# Shaping a minibinder for an Mth938-like domain-containing protein

The binder covers a surface made of loops on its target, an Mth938-like domain-containing protein. Aromatic rings lie there among polar side chains, along with a methionine and the cysteine that ends the chain. The 77-residue minibinder meets this patch with two helices.

Target sequence: MIEAYSFGKIIVNGQTYYQDIIITPKGVRSNWWRKEGHCLHISDLEDVLLETQPEVLVIGKGSSGMMKVPNEFQKTLKAKNIEVIAENTNKAVQIYNELATKKRVVGAFHLTC

Starting binder: VNKEERERLIELTIRRAKRRTKDFLEDMKFLLKLYKKAKKEGDKKKAKQYYILMIGSVEYHVNMMLLYAKQLIILMQ

Predicted structure:
């Protein structure tokens, strides 16, 4: 579970991370690298989504929401029966913690702007 | 690691440092814009929040560059 978040820092199950992460039911994937720093592409998550087959993808867009989640991304995931919830990372953390006890959830978190 | 893998990791580290720098510059432009808007609107609370985030962004960037430097030192030994 996510214990805390602040700009550039997230604590999950007692471990501190300083770079973007993905959280799956199997654990945390550290050092999440994207094709573009402030724009989310399907390829940035494709392997995780195929492996996990989540009901919900929770996306933290950064503390100030600078990471864009294009409509094409959201349409593609909805066509695959994956609900996309994209919020600024403070709110996304709260939603992830709430949903992860109820559903099969993947969280993808941008930690800075 | 063999020579080819070491060279690949060096190139990857440099590419990540370049992208981190690009993201930092974009972050600073974005935050400065929001800071100026908050000041113009008289929103002292948001102006202070954006000012603190700008400082945090600089500190974060410096720490990431130090991380990449340490990685390069290890790979060149």
């Amino acid at each position: 579970m996510i214990e805390a978040y602040s700009f550039g820092k997230i604590i999950v199950n007692g471990q501190t991370y300083y770079q973007d992460i993905i959280i799956t039911p199997k654990g945390v994937r550290s050092n999440w690298w994207r094709k573009e720093g402030h724009c989310l592409h399907i390829s940035d998550l494709e392997d995780v989504l195929l492996e996990t087959q989540p009901e919900v993808l929770v996306i933290g867009k950064g503390s100030s929401g600078m990471m864009k989640v294009p409509n094409e991304f959201q349409k593609t995931l909805k066509a695959k029966n994956i609900e996309v919830i994209a919020e600024n990372t403070n709110k996304a953390v709260q939603i992830y913690n709430e949903l992860a006890t109820k559903k099969r959830v993947v969280g993808a978190f941008h930690l800075t702007c | 690691v063999n020579k080819e893998e070491r060279e690949r990791l060096i190139e990857l580290t440099i590419r990540r440092a370049k992208r981190r720098t690009k993201d930092f510059l974009e972050d600073m432009k974005f935050l400065l814009k929001l800071y100026k808007k908050a000041k113009k609107e008289g929103d002292k609370k948001k102006a202070k929040q954006y000012y603190i985030l700008m400082i945090g962004s600089v500190e974060y960037h410096v720490n990431m560059m130090l991380l990449y430097a340490k990685q390069l030192i290890i790979l060149m030994q």

All structures and effects described here come from computation, and none was measured in an experiment.

At the start, helix 1 lies across target W33, G37, H38, S64, M66 and C113, while helix 2 covers target F7, G8, Y18, Q19 and T112. Residues belong to the binder unless marked as the target's. Each mutant is made from the best design so far and compared with it, and its replacements carry forward only if it ranks better.

## D23L, E26Q and D27Q

What happens when three acidic residues on helix 1 become neutral?

Prediction: The mutant ranks far worse. All three original side chains meet target H38, with E26 and D27 forming hydrogen bonds to it. The mutant cannot be placed reliably on the target. The acidic cluster may suit the histidine, but no single replacement can be blamed.

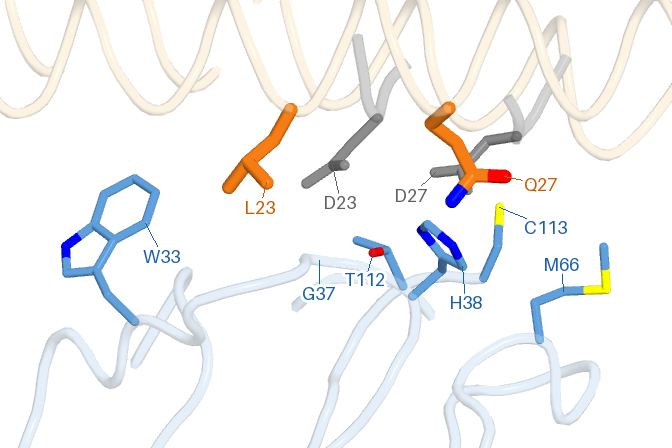
D27Q and D23L near target H38, T112 and C113, with old side chains in gray, new ones in orange and target residues in blue. In every panel, a dashed line is a polar contact in that particular model; the text counts only contacts that most of the models share.

## R19H

Can histidine stand in for arginine at position 19 of helix 1?

Prediction: R19H is computed to be unfavorable. Arginine lies against target W33 and G37 and hydrogen-bonds to the backbone of target R34. Histidine keeps only the tryptophan contact, probably because it is too short to reach that backbone. E26 also fits less closely against target H38.

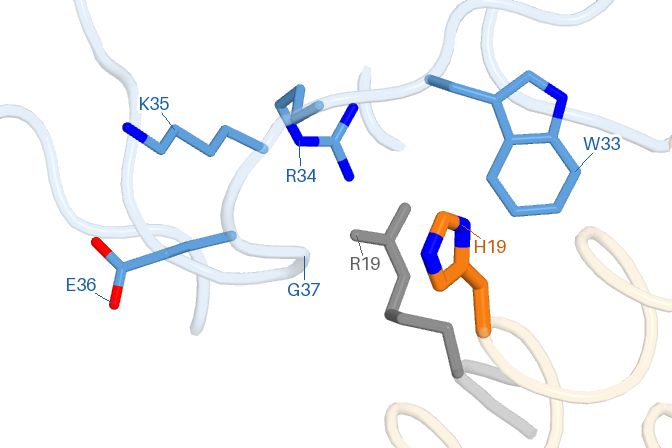
R19H beside target W33, R34 and G37.

## Y68E

How does glutamate fare in place of tyrosine on helix 2?

Prediction: This mutant is a poorer predicted binder. Tyrosine only grazes target Q19, and glutamate makes no lasting contact. So small a difference in contacts does not explain the result.

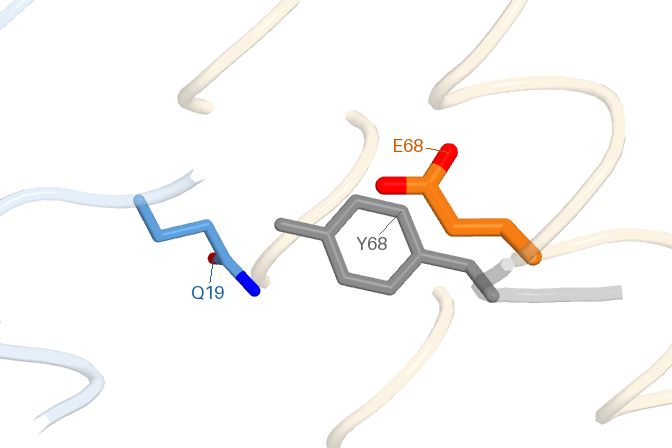
Y68E near target Q19.

## R15L, R19V and D27F

What if three charged residues on helix 1 turn hydrophobic?

Prediction: The ranking is essentially unchanged. Position 15 stays off the target. V19 retains target W33 but loses the backbone hydrogen bond, while F27 trades a bond to target H38 for broader contact with target F7, S64, M66 and C113. Nearby, R20 gains target Q19 and W33, E26 releases target H38, and F30 leaves target S64. The gains and losses may cancel.

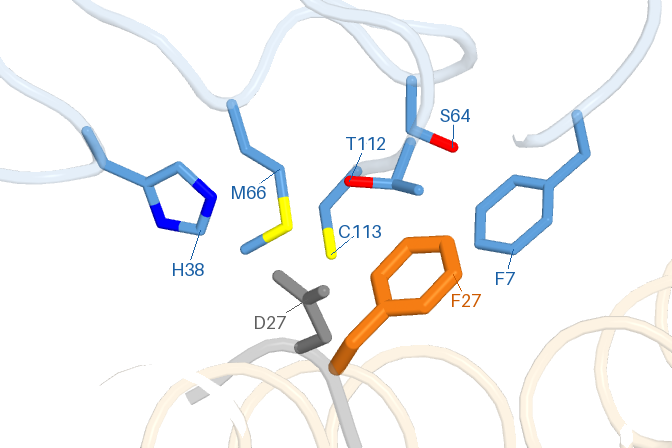
D27F among target F7, H38, S64, M66 and C113.

## N2S, D27E and Q49K

What follows from a longer acid at 27, with serine at 2 and lysine at 49?

Prediction: The mutant ranks better, and all three replacements carry forward. D27 hydrogen-bonds to target H38 and touches target C113. E27 rests against both and hydrogen-bonds to target T112, although E26 loses some contact with the histidine. Position 2, in a loop, and position 49, on helix 2, remain clear of the target. Glutamate's extra reach is thus a plausible cause, though it is not isolated here.

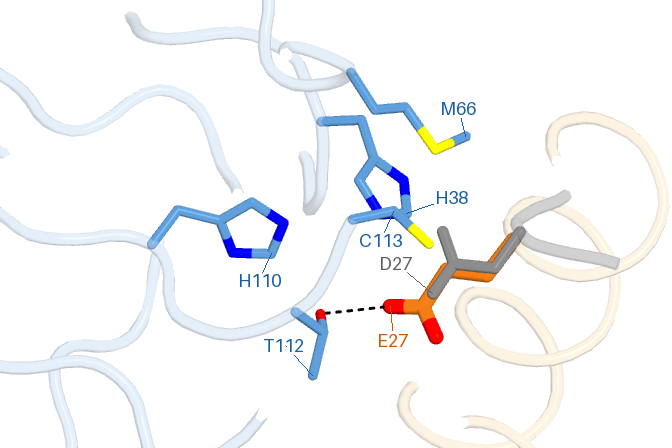
D27E near target H38, T112 and C113.

## G56K

What does lysine do in place of a glycine on helix 2?

Prediction: G56K is predicted to boost binding and joins the best design so far. Glycine hardly reaches target F7, whereas lysine lies against it. Its long hydrocarbon stem probably covers part of the ring, and replacing a flexible glycine may also steady the helix.

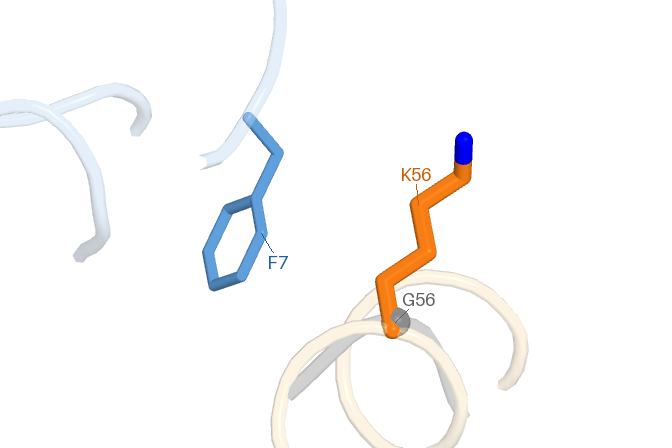
G56K beside target F7.

## R19Q, F30N, Y50R and M64F

How do two amides on helix 1 combine with arginine and phenylalanine on helix 2?

Prediction: By the model, this mutant is less likely to bind. Glutamine at 19 keeps target W33 but loses arginine's bonds to the backbone of target R34 and K35. F30 spans target S64, M66 and C113, while N30 reaches only the methionine. Position 50 loses a faint contact with target S64. Gains elsewhere, including F64 against target Y18 and R20 against target Q19 and W33, apparently do not compensate.

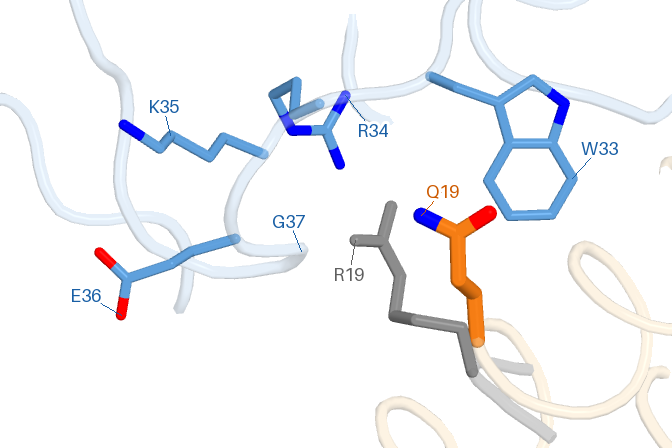
R19Q beside target W33, R34 and K35.

## F30L

Does it matter whether the hydrophobic residue at 30 is phenylalanine or leucine?

Prediction: Leucine ranks worse. It preserves the contact with target M66 but gives up target S64 and C113. Since this is the only replacement, it suggests that helix 1 needs the breadth of the ring here, beyond hydrophobicity alone.

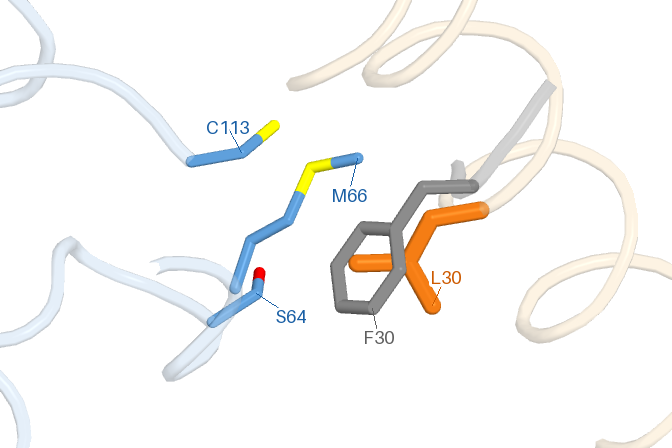
F30L facing target S64, M66 and C113.

## R16K

What if one positive side chain replaces another at position 16 of helix 1?

Prediction: The replacement is computed to be about neutral. Lysine rests against target W33 as arginine does, though F30 slips away from target C113. Either long, positive side chain seems a reasonable partner for the electron-rich tryptophan ring.

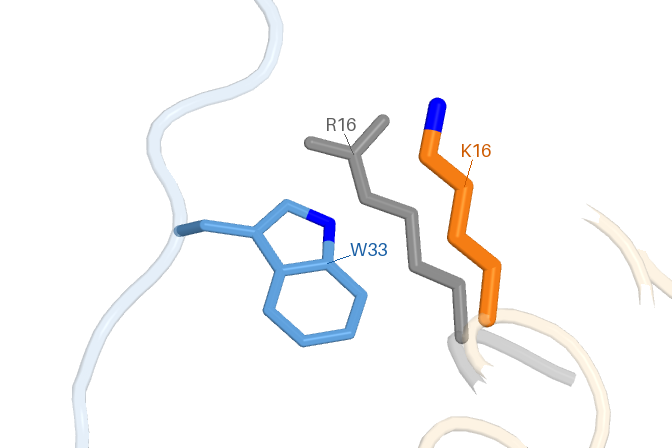
R16K beside target W33.

## D23S, L31F and Y68W

What comes of a smaller residue at 23 and bulkier ones at 31 and 68?

Prediction: The mutant is a far poorer predicted binder. D23 sits against target H38, but serine only brushes target G37 and H38. F31 adds target F7 and S64 to leucine's contact with target C113, while F30 loses that cysteine. W68, like tyrosine, scarcely meets target Q19. Loss of the acid or crowding between neighboring rings could be responsible.

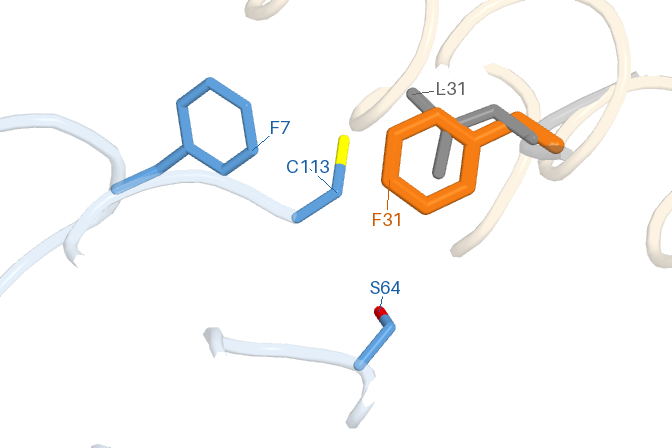
L31F near target F7, S64 and C113.

## D23K, E26F, Y60F and Y68H

How does the binder respond to replacing two acids and two tyrosines?

Prediction: The combination is computed to be strongly unfavorable. K23 leaves target H38, and F26 touches it without glutamate's hydrogen bond. F60 stays in the interface but lacks the hydroxyl for tyrosine's bond to the backbone of target Y18. H68 has no steady partner. The binder shifts, and R16 and R19 lose target W33, suggesting that the polar contacts help hold it in register.

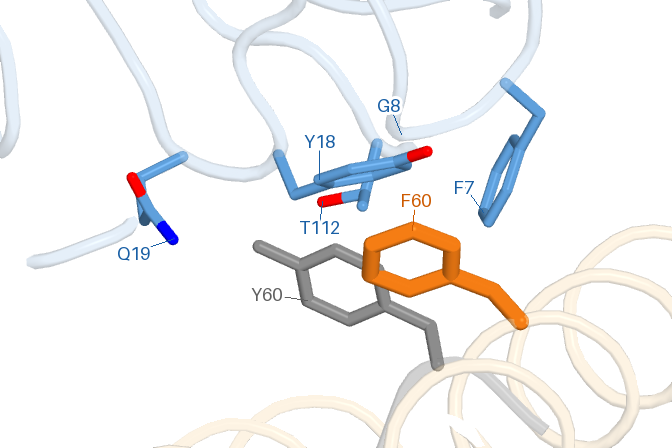
Y60F among target F7, G8, Y18 and T112.

## R16L, F30W and Y60F

What if leucine takes position 16 while the rings at 30 and 60 change?

Prediction: These replacements are predicted to diminish binding greatly. L16 loses target W33. W30 keeps target M66 but exchanges target S64 and C113 for target H38, and F60 again lacks the bond to target Y18. The binder moves, separating D23 from target H38 and breaking the hydrogen bonds of R19 and E26. Y60F is common to both shifted mutants, but neither isolates it.

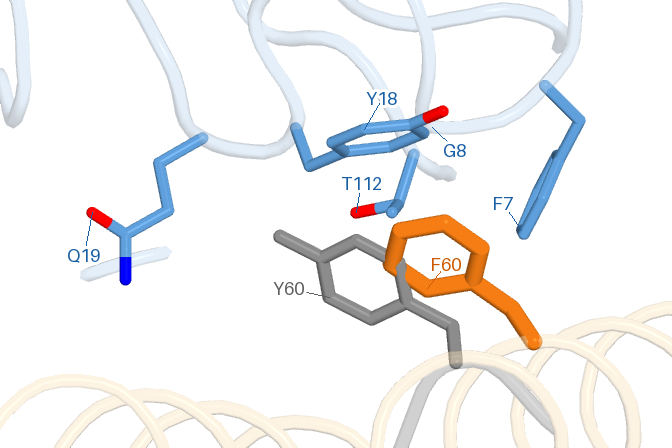
Y60F near target F7, G8, Y18 and T112.

## F30V, L34R, K56H and Y60R

What is the effect of valine at 30, histidine at 56 and arginines at 34 and 60?

Prediction: The model makes this mutant much less likely to bind. It has no dependable placement, so only the old contacts can guide us. F30 covers target S64, M66 and C113, K56 meets target F7, and Y60 engages target G8, Y18 and T112, while L34 has no regular contact. Disturbing both helices at once probably removes too much support.

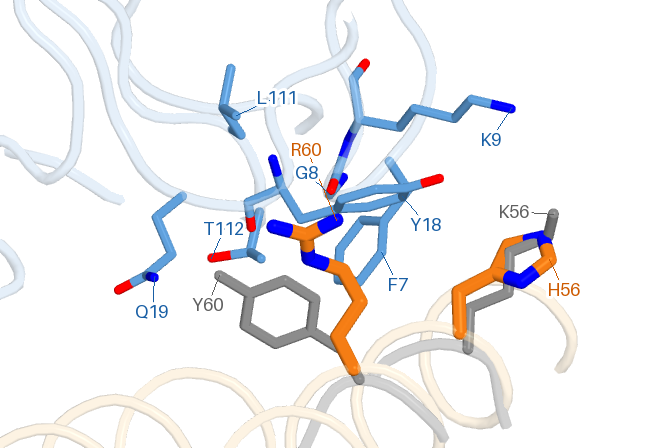
Y60R and K56H laid onto the earlier design's pose, near target F7, G8, Y18 and T112.

## D23A, L53S and M64I

What happens when positions 23 and 53 shrink and position 64 becomes branched?

Prediction: The mutant ranks worse. A23 loses target H38, S53 loses target F7, and position 64 moves from target Q19 to target Y18. The binder settles differently, with K22 taking over target W33 from R16 and R19. A small polar serine is plausibly a poor substitute for leucine beside an aromatic ring, though its share of the effect is unknown.

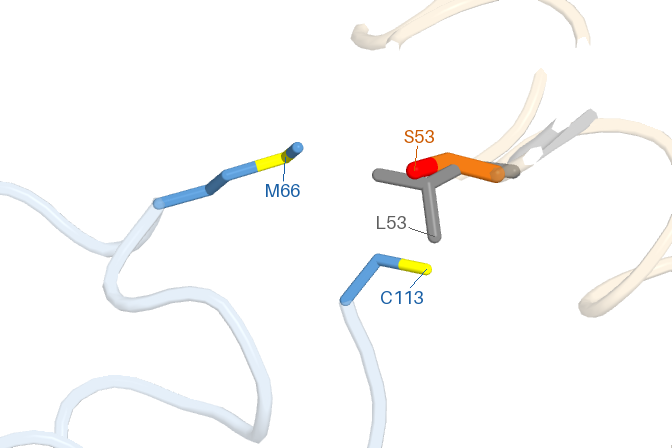
L53S near target M66 and C113, with the old binder laid onto the new pose.

## E11K, K29A, L31S and N63F

How do lysine, alanine and serine on helix 1 work with a new ring on helix 2?

Prediction: This mutant is a better predicted binder, and all four replacements carry forward. Unlike asparagine, F63 reaches target Y18, pairing two aromatic side chains. S31 only skims target C113, which leucine rested against, and positions 11 and 29 stay outside the interface. R20 gains a hydrogen bond to target Q19 and contact with target W33, E27 gains target M66, and S57 eases away from target F7. The new ring is an appealing explanation, but the credit belongs to the set.

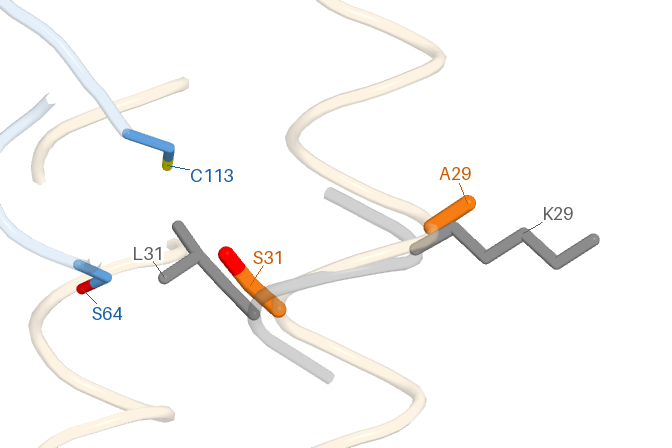
L31S and K29A, shown with target S64 and C113.

## K70N

Does removing the positive charge at position 70 of helix 2 make a difference?

Prediction: The mutant ranks about the same. Neither lysine nor asparagine makes a sustained contact with the target, which fits the neutral outcome.

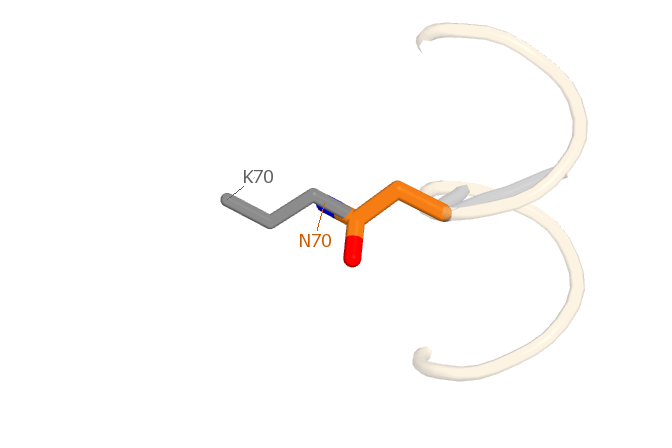
K70N, with no target residue close enough to be drawn.

## R16M, E26K, E27Y and S57F

What results from methionine at 16, a reversed charge at 26 and rings at 27 and 57?

Prediction: Binding is predicted to diminish sharply. No trustworthy arrangement emerges for this mutant. Beforehand, R16 meets target W33, E26 bonds to target H38, and E27 bonds to target H38, T112 and the backbone of target C113. Tyrosine is unlikely to reproduce that network, and phenylalanine may crowd the space where S57 lightly touches target F7 and C113.

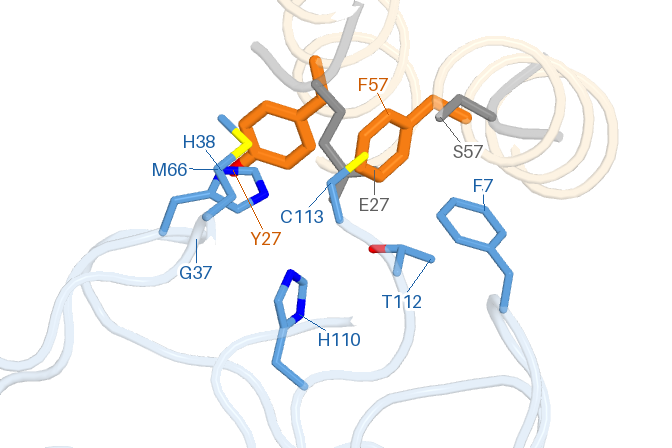
E27Y and S57F laid onto the earlier design's pose, near target F7, H38, T112 and C113.

## E4K, E27D, K56D and L66K

What if aspartate returns to 27 and also takes 56, with lysines at 4 and 66?

Prediction: The set is computed to be unfavorable. D27 still bonds to target H38 and touches target C113, but loses target M66 and the bonds to target T112 and the cysteine's backbone. D56 remains against target F7, which Y60 now also meets. Positions 4 and 66 stay off the target. The result fits a preference for the longer acid at 27, although the other replacements may contribute.

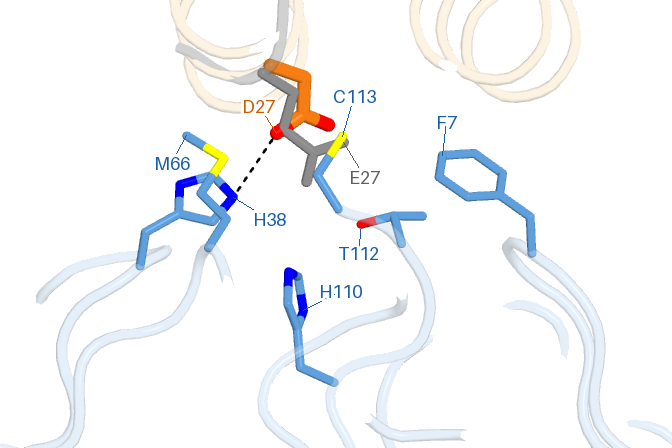
E27D near target H38, M66, T112 and C113.

## R20E, E27P, F63L and Y68E

How does the design fare with proline at 27, leucine at 63 and glutamates at 20 and 68?

Prediction: It ranks far worse. Its position on the target is uncertain. The replacements remove the arginine that meets target Q19 and W33, the glutamate bonded to target H38, T112 and C113, and the ring beside target Y18. Proline may also distort helix 1, and Y68E ranked worse alone in an earlier design.

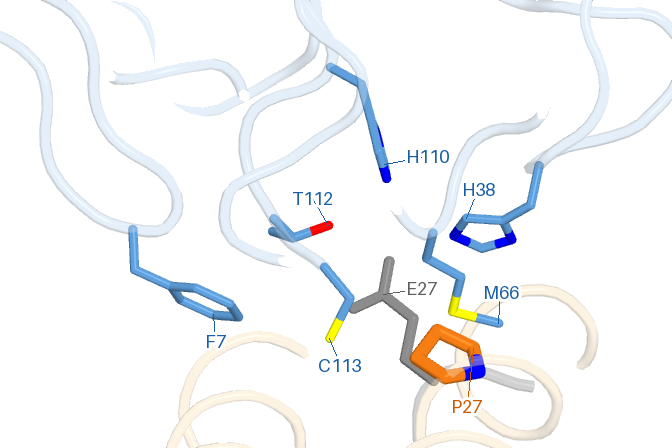
E27P near target H38, M66, T112 and C113.

## The final design: N2S, E11K, D27E, K29A, L31S, Q49K, G56K and N63F

The best design overall carries these eight replacements. It ranks far better than the start, and its interface is predicted with confidence.

Final binder: VSKEERERLIKLTIRRAKRRTKDFLEEMAFSLKLYKKAKKEGDKKKAKKYYILMIKSVEYHVFMMLLYAKQLIILMQ

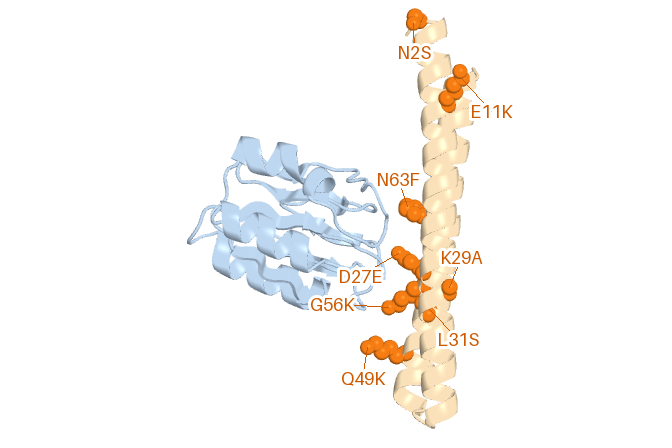
The whole final complex, with the target in pale blue, the binder in pale orange and side chains that differ from the start as orange spheres.

## What this target wants from a binder

On helix 1, the predictions favor acids at 23, 26 and 27 around target H38, with glutamate at 27 long enough to bond to target T112 and C113 as well. They favor phenylalanine at 30 across target S64, M66 and C113. Long, positive side chains suit target W33: arginine or lysine at 16, arginine at 19 to reach the backbone of target R34, and arginine at 20 to reach target Q19.

On helix 2, they favor leucine at 53 and lysine at 56 against target F7, and tyrosine at 60 for its bond to the backbone of target Y18. Phenylalanine at 63 and methionine at 64 complete the surface at target Y18 and Q19. Of these preferences, those at 16, 19, 30 and 56 rest on single replacements, and the others are inferred from combinations.

The predictions discourage histidine at 19, leucine at 30 and glutamate at 68. They also disfavor combinations that strip the acidic cluster, replace Y60 or put proline in helix 1. Added bulk is no sure gain, especially when it costs the hydrogen bonds that appear to hold the helices in place.